Side-chain replacements in a nanobody against a Bacteroidales ATPase-domain protein

The target was a histidine kinase/HSP90-like ATPase domain-containing protein from Bacteroidales, or possibly one domain of it: MPISYLLGELIDNISQHSGSRCGYLFCQRVRRELYIVIADRGRTIYGNYIYAKRYEDIVGVDEAAALRIANEGYSTKNLPTAENRGYGLSRSRKMIVKGLGGAYFMLSGTAFYRQEAKGVYVMNVPEVYRWNGTIILLRLPLETPKGFEFYDYVE

The starting binder was this nanobody: DVQLVESGGGLVQAGGSLRLSCAASGFTINSYAMYWGRQAPGKGREWVSGIRAFSDTKAYASSVKGRFTISRDNAKNTLYLQMNNLKPEDTALYYCARRNYYPKLGWYWGQGTQVTVSS

Modelled complex:
């Protein structure tokens, strides 16, 4: 199971964009599934776009739009400079959902992003549920599915 | 069914004011980021203003900042755009819009209401 690679990619991506060098990692087994939470208290996904002055008219006041852009790889078509590494979210998310049959959830600011096999759902949430930073929750099977090829998702 | 119906447009002299309304049905307007956009004759669409879901946080295009005010009345499920100090370049079809929380379904937007500003 390539969990260490997956965690490394997600932690690196969050660390580079959040402006925070501290994070939280929690892992819990529930029945035949593994739940992993990666969280930080840095700049939100929305805040990263505002800070970098990118896509401001697309994201506007809509933190859910920021999560959509970040996870769909829209912002990662930029040059291969070290300053923009958002595309790691797209690869890790595809491995989790398509490769492993798991689920991917993200909360950042007042926006929630969910992807499972059935599709993607993105919504704004009330301010009371705000997380100043980013939380990624993964639901993974304990056993790697038959036919899973780690190599297909890392290159 | 999701519907957005704009009203309140018309002919107004430069320096005048109008208030546009967008009546929403089929959803709770407070649960979505809501937008005003406009399209002048022969030009592409331009976003004008937005208001955050569950909040009164607002944003404006630089061309209308200080003159236009977006607001929402949750009890009437209606979005507003107060337009003051109107200029001829504000002449356009104005429409309200929201995104679908299922991205594949795109946007919902209304038919628009015409604003014409004479000099």
């Amino acid at each position: 199971m390539p969990i260490s690679y997956l965690l490394g990619e997600l932690i690196d991506n969050i660390s580079q964009h959040s402006g925070s060098r501290c994070g939280y990692l929690f892992c819990q087994r529930v029945r035949r599934e593994l739940y992993i939470v990666i969280a930080d208290r840095g700049r939100t996904i929305y805040g990263n776009y505002i800070y970098a002055k990118r896509y401001e008219d697309i994201v506007g006041v809509d933190e859910a739009a920021a999560l959509r852009i970040a996870n769909e790889g829209y912002s990662t078509k930029n040059l291969p400079t070290a300053e923009n590494r958002g595309y790691g979210l797209s690869r890790s998310r595809k491995m989790i959902v398509k490769g492993l049959g798991g689920a991917y959830f993200m909360l950042s600011g007042t926006a929630f992003y969910r992807q499972e096999a059935k599709g993607v759902y993105v919504m704004n949430v009330p301010e009371v549920y705000r997380w100043n930073g980013t939380i990624i929750l993964l639901r993974l099977p304990l056993e790697t599915p038959k036919g899973f090829e780690f190599y297909d998702y890392v290159e | 069914d999701v519907q957005l119906v704009e009203s309140g447009g018309g002919l107004v002299q430069a320096g005048g004011s109008l208030r546009l309304s967008c009546a929403a049905s089929g959803f709770t307007i407070n649960s979505y980021a809501m937008y005003w956009g406009r399209q002048a004759p022969g030009k592409g669409r331009e976003w004008v203003s937005g208001i955050r879901a569950f909040s009164d946080t607002k944003a404006y295009a630089s061309s209308v900042k200080g003159r236009f005010t977006i607001s929402r009345d949750n009890a009437k499920n209606t979005l507003y755009l107060q337009m003051n100090n109107l200029k001829p370049e504000d002449t356009a079809l104005y429409y309200c819009a929201r995104r679908n929380y299922y991205p594949k379904l795109g946007w919902y937007w209304g038919q628009g209401t015409q604003v014409t500003v004479s000099s």

The site on the target combined helical residues such as I58, E63, A65 and R68, the loop residues V61 and D62, and a strand and loop running from V120 to E127. Numbering is sequential along each chain and follows no antibody scheme. All structures and binding outcomes here were computed, and none was measured. Each variant was made from, and compared with, the best design so far, called the template.

The first replacement was Y35H, in the nanobody's CDR1, where the tyrosine only grazed target V59 and D62. Predicted binding was much weaker. The variant could not be placed reliably on the target, and such light original contacts do not explain so large a loss.

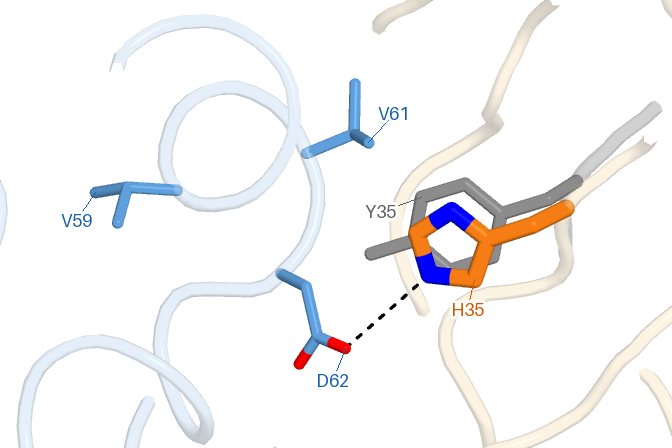
Y35H near target V59, V61 and D62, with the old side chain in gray, the new one in orange and target residues in blue. In every panel, a dashed line is a polar contact in that particular model; the text follows the consensus of the predictions, so the two can differ.

R52N changed a CDR2 arginine that formed a salt bridge with target E63, lay against V61 and hydrogen-bonded to its backbone, and sat near the like charge of R130. The calculation strongly disfavored it and gave no dependable binding mode. Asparagine is short and neutral, so losing the charge pair with E63 was a likely cause.

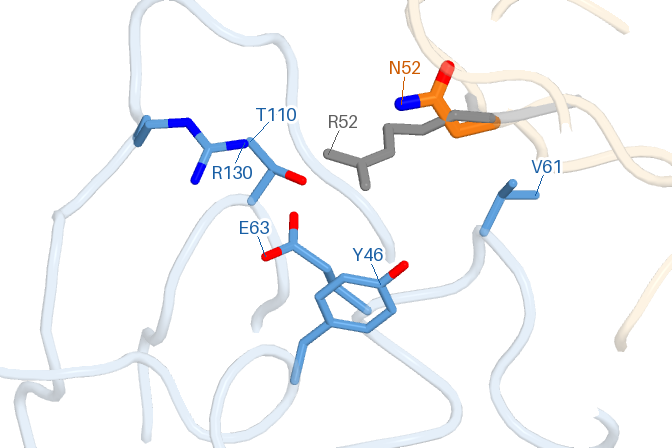
R52N, overlaid on the template's pose, with target Y46, V61, E63, T110 and R130.

In CDR3, Y102I replaced a tyrosine that rested against target Y121. Predicted binding was weaker. The isoleucine's contacts were uncertain, but a compact, branched side chain may be a poor substitute for a broad ring beside another aromatic residue.

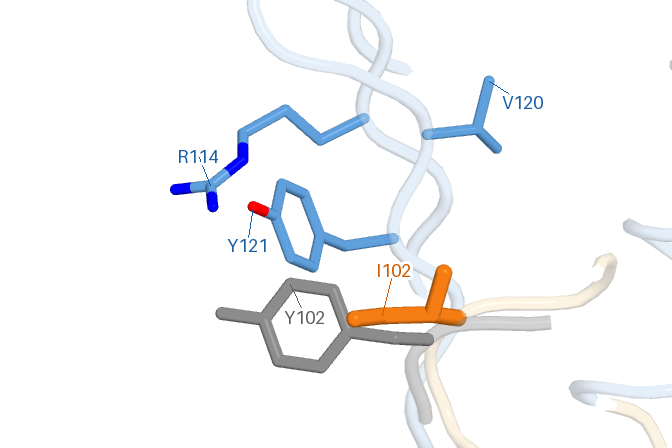
Y102I with target R114, V120 and Y121.

R52L put leucine in place of the arginine that met target V61 and E63. This variant was heavily disfavored by the calculation, and its position on the target was unresolved. Leucine might suit a valine neighbor, but it has no charge to offer E63, which probably mattered more.

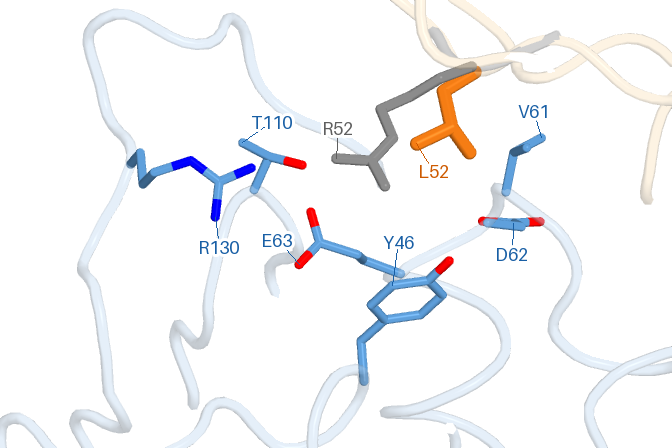
R52L, overlaid on the template's pose, with target Y46, V61, D62, E63, T110 and R130.

Y102M exchanged the ring beside target Y121 for a flexible methionine. Predicted binding came out far weaker, with no trustworthy structure to inspect. Since isoleucine had also lost ground, hydrophobicity alone seemed insufficient here, and tyrosine's ring or hydroxyl may have been needed.

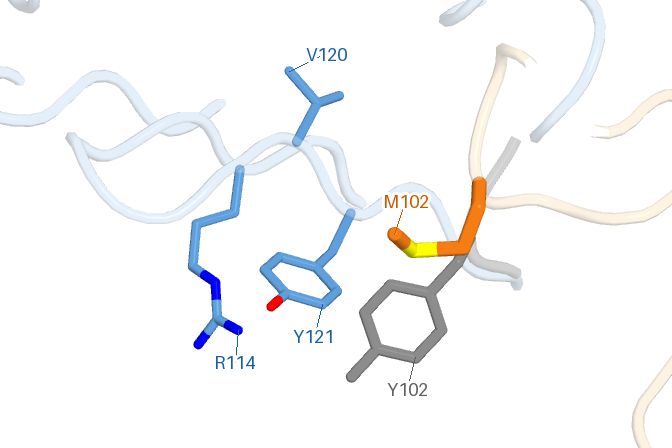
Y102M with target R114, V120 and Y121.

F54L altered the CDR2 phenylalanine that lay across target N124, V125 and P126. The calculation disfavored it by a wide margin. The new contacts could not be established, though leucine plausibly covered less of this stretch than a flat ring did.

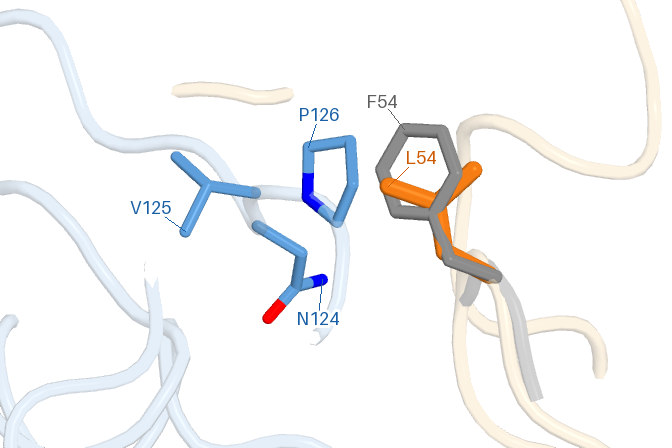
F54L, overlaid on the template's pose, with target N124, V125 and P126.

Y101F removed the hydroxyl from a CDR3 tyrosine. That residue lay along target Y121, V122 and M123, paired backbone to backbone with V122, and hydrogen-bonded to the backbone of N124. Predicted binding was much weaker, and no reliable arrangement emerged. Because phenylalanine keeps the ring, the result suggested that the hydroxyl's hydrogen bond helped anchor the loop.

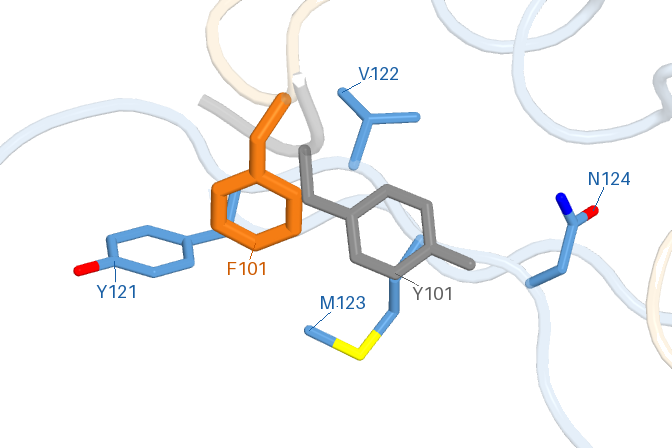
Y101F with target Y121, V122, M123 and N124.

A53N introduced an amide where a CDR2 alanine touched target N124. It was strongly disfavored by the calculation. Two asparagines can hydrogen-bond, but no credible complex supported that here, and the larger side chain may simply have lacked room.

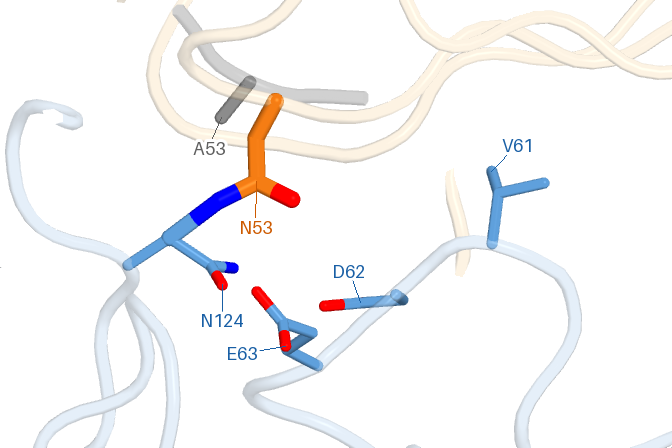
A53N with target V61, D62, E63 and N124.

F54Y added a hydroxyl to the ring that covered target N124 through P126. The result was far weaker predicted binding, without a well-defined placement. The hydroxyl may have crowded the contact or been buried without a partner, though the original contacts do not settle this.

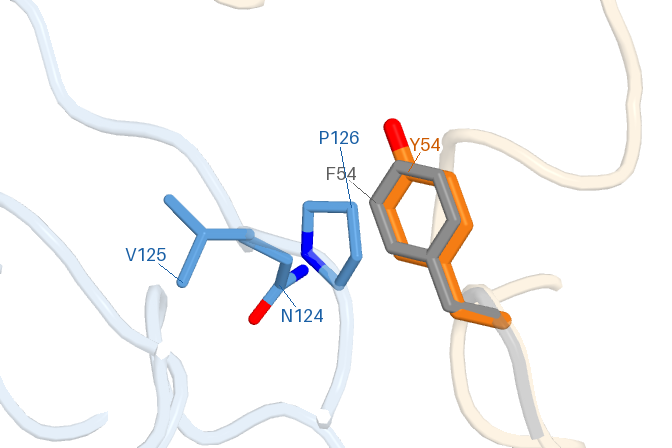
F54Y with target N124, V125 and P126.

R52E reversed the charge of the residue that paired with target E63. The calculation heavily disfavored the variant and left its contacts uncertain. Glutamate could in principle attract the target's nearby R130, but turning a salt bridge into repulsion from E63 probably outweighed any such benefit.

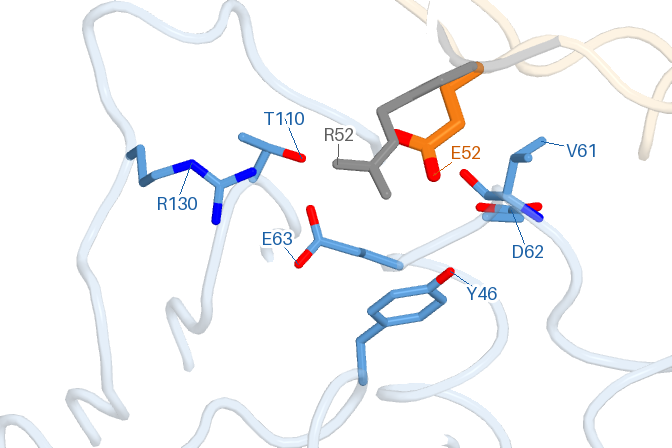
R52E, overlaid on the template's pose, with target Y46, V61, D62, E63, T110 and R130.

A33H placed a ring at the CDR1 alanine that sat against target D62. Predicted binding became much weaker. No firm geometry was obtained, but where a methyl group already reaches the target, histidine is likely to be too bulky.

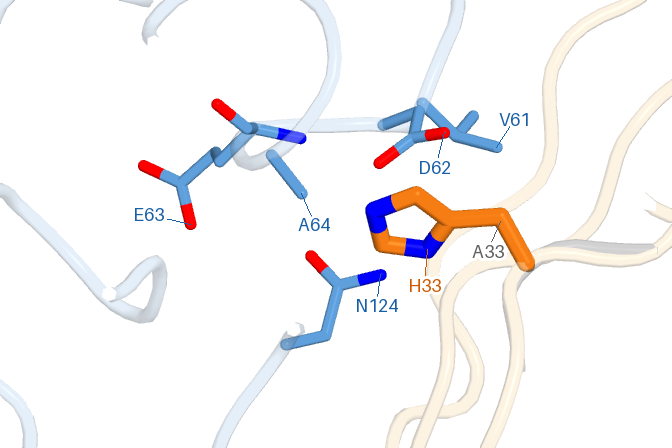
A33H, overlaid on the template's pose, with target V61, D62, E63, A64 and N124.

F54I swapped the phenylalanine over target N124, V125 and P126 for isoleucine. It was sharply disfavored by the calculation, which found no convincing fit. Together with the leucine and tyrosine variants, this suggested a preference for a flat, wholly nonpolar ring, a shape that often sits well against proline.

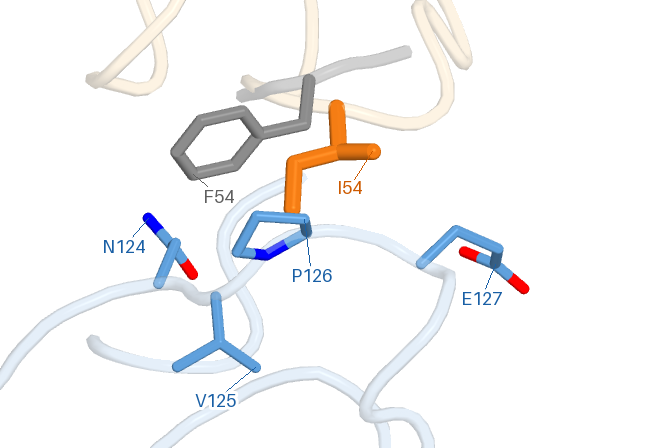
F54I, overlaid on the template's pose, with target N124, V125, P126 and E127.

A53V gave the alanine beside target N124 two extra methyl groups. Predicted binding was much weaker, and the valine's contacts remained unknown. With both a polar and a nonpolar enlargement disfavored, limited space looked the likeliest explanation at this position.

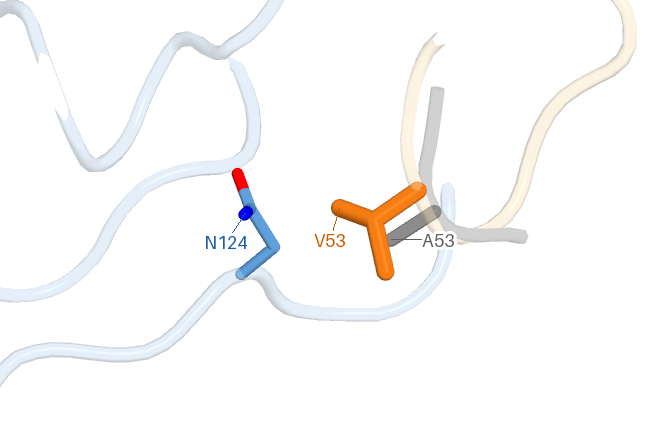
A53V with target N124.

I51W enlarged a CDR2 residue that made only glancing contact with target V61. Predicted binding was far weaker, and the complex was too uncertain to interpret. The original contact explains little, though tryptophan might have distorted the loop carrying binder residues 52 to 54.

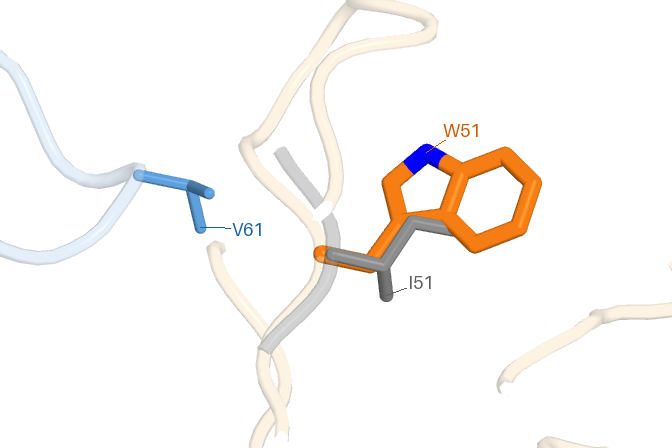
I51W, overlaid on the template's pose, with target V61.

R52K substituted lysine for the arginine that paired with target E63 and hydrogen-bonded to the backbone of V61. Predicted binding was stronger, and this variant became the template. The lysine kept the salt bridge, lay against both V61 and E63, and remained near target R130, but the backbone hydrogen bond was gone. Of the replacements tried here, only this one retained a positive charge, which supported the importance of the pairing with E63. Lysine's slimmer tip may have fitted more comfortably, although the contacts alone do not establish why it surpassed arginine.

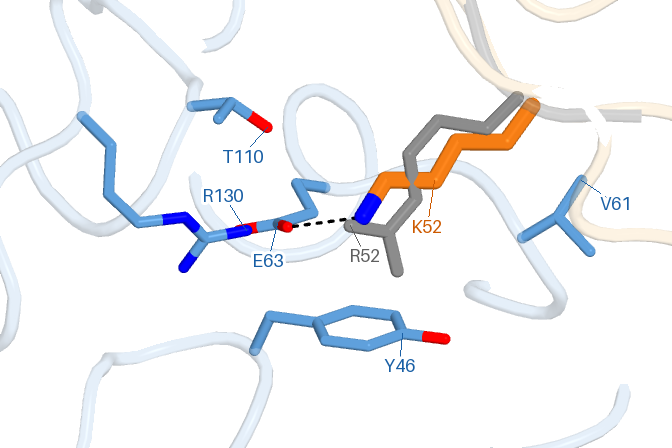
R52K with target Y46, V61, E63, T110 and R130.

R99H, made on the template carrying K52, replaced a CDR3 arginine. That arginine formed a salt bridge with target D62, hydrogen-bonded to the backbone of I58, and touched A65 and the likewise positive R68. The variant was strongly favored by the calculation and became the template. Histidine preserved the bond to I58 and the contact with A65, and it rested against D62 with a hydrogen bond in place of the salt bridge. A smaller, mostly neutral side chain probably relieved repulsion from R68 while still giving D62 a partner.

The nanobody also shifted on the target. Binder Y35 gained hydrogen bonds to the backbones of target V59 and V61, and binder A33 reached V61. In exchange, binder K52 left V61, and binder Y101 lost its contact with target Y121 and its backbone pairing with V122. Some of the predicted gain may therefore have come from this wider resettling.

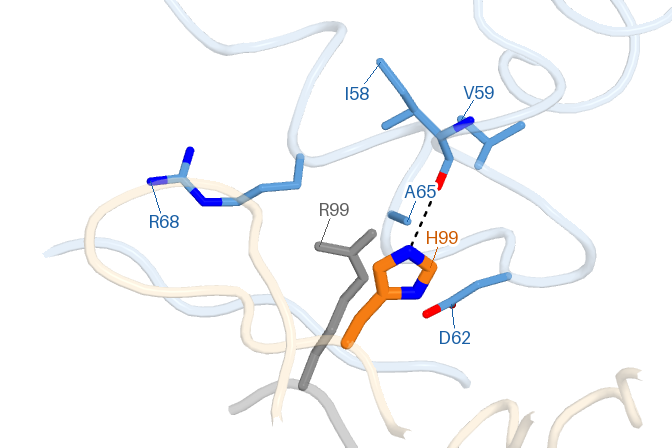
R99H with target I58, V59, D62, A65 and R68.

The best design overall carried R52K and R99H: DVQLVESGGGLVQAGGSLRLSCAASGFTINSYAMYWGRQAPGKGREWVSGIKAFSDTKAYASSVKGRFTISRDNAKNTLYLQMNNLKPEDTALYYCARHNYYPKLGWYWGQGTQVTVSS

Its predicted binding was far stronger than that of the starting nanobody, though confidence in the modelled interface was only moderate. In that model, binder Y101 hydrogen-bonded to target D62 and N124, binder Y102 lay along target V120 to V122, and binder L105 met the helical target residues I58, A65 and I69. Binder K52 also formed a hydrogen bond with target T110.

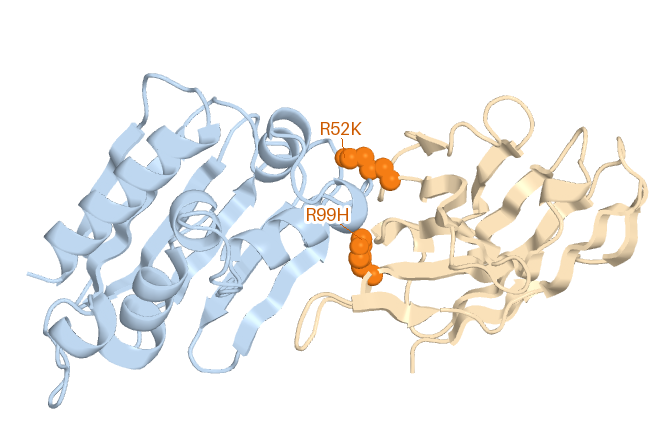
The whole final complex, with the target in pale blue, the binder in pale orange and the side chains from R52K and R99H as orange spheres.

For this target, the predictions favor a binder that matches charge locally. Binder position 52 needs a positive side chain facing target E63, with lysine preferred to arginine, while position 99, between target D62 and R68, does better with a hydrogen-bonding histidine than with arginine. Aromatic residues appear to carry much of the rest: phenylalanine at binder position 54 over target N124 to P126, and tyrosines at binder positions 35, 101 and 102. Positions 33 and 53 are best kept small. The changes to avoid, each assessed only in the starting nanobody, are a neutral or acidic residue at 52, added bulk at 33, 51 or 53, a nonaromatic side chain at 54 or 102, histidine at 35, and a hydroxyl added at 54 or removed at 101.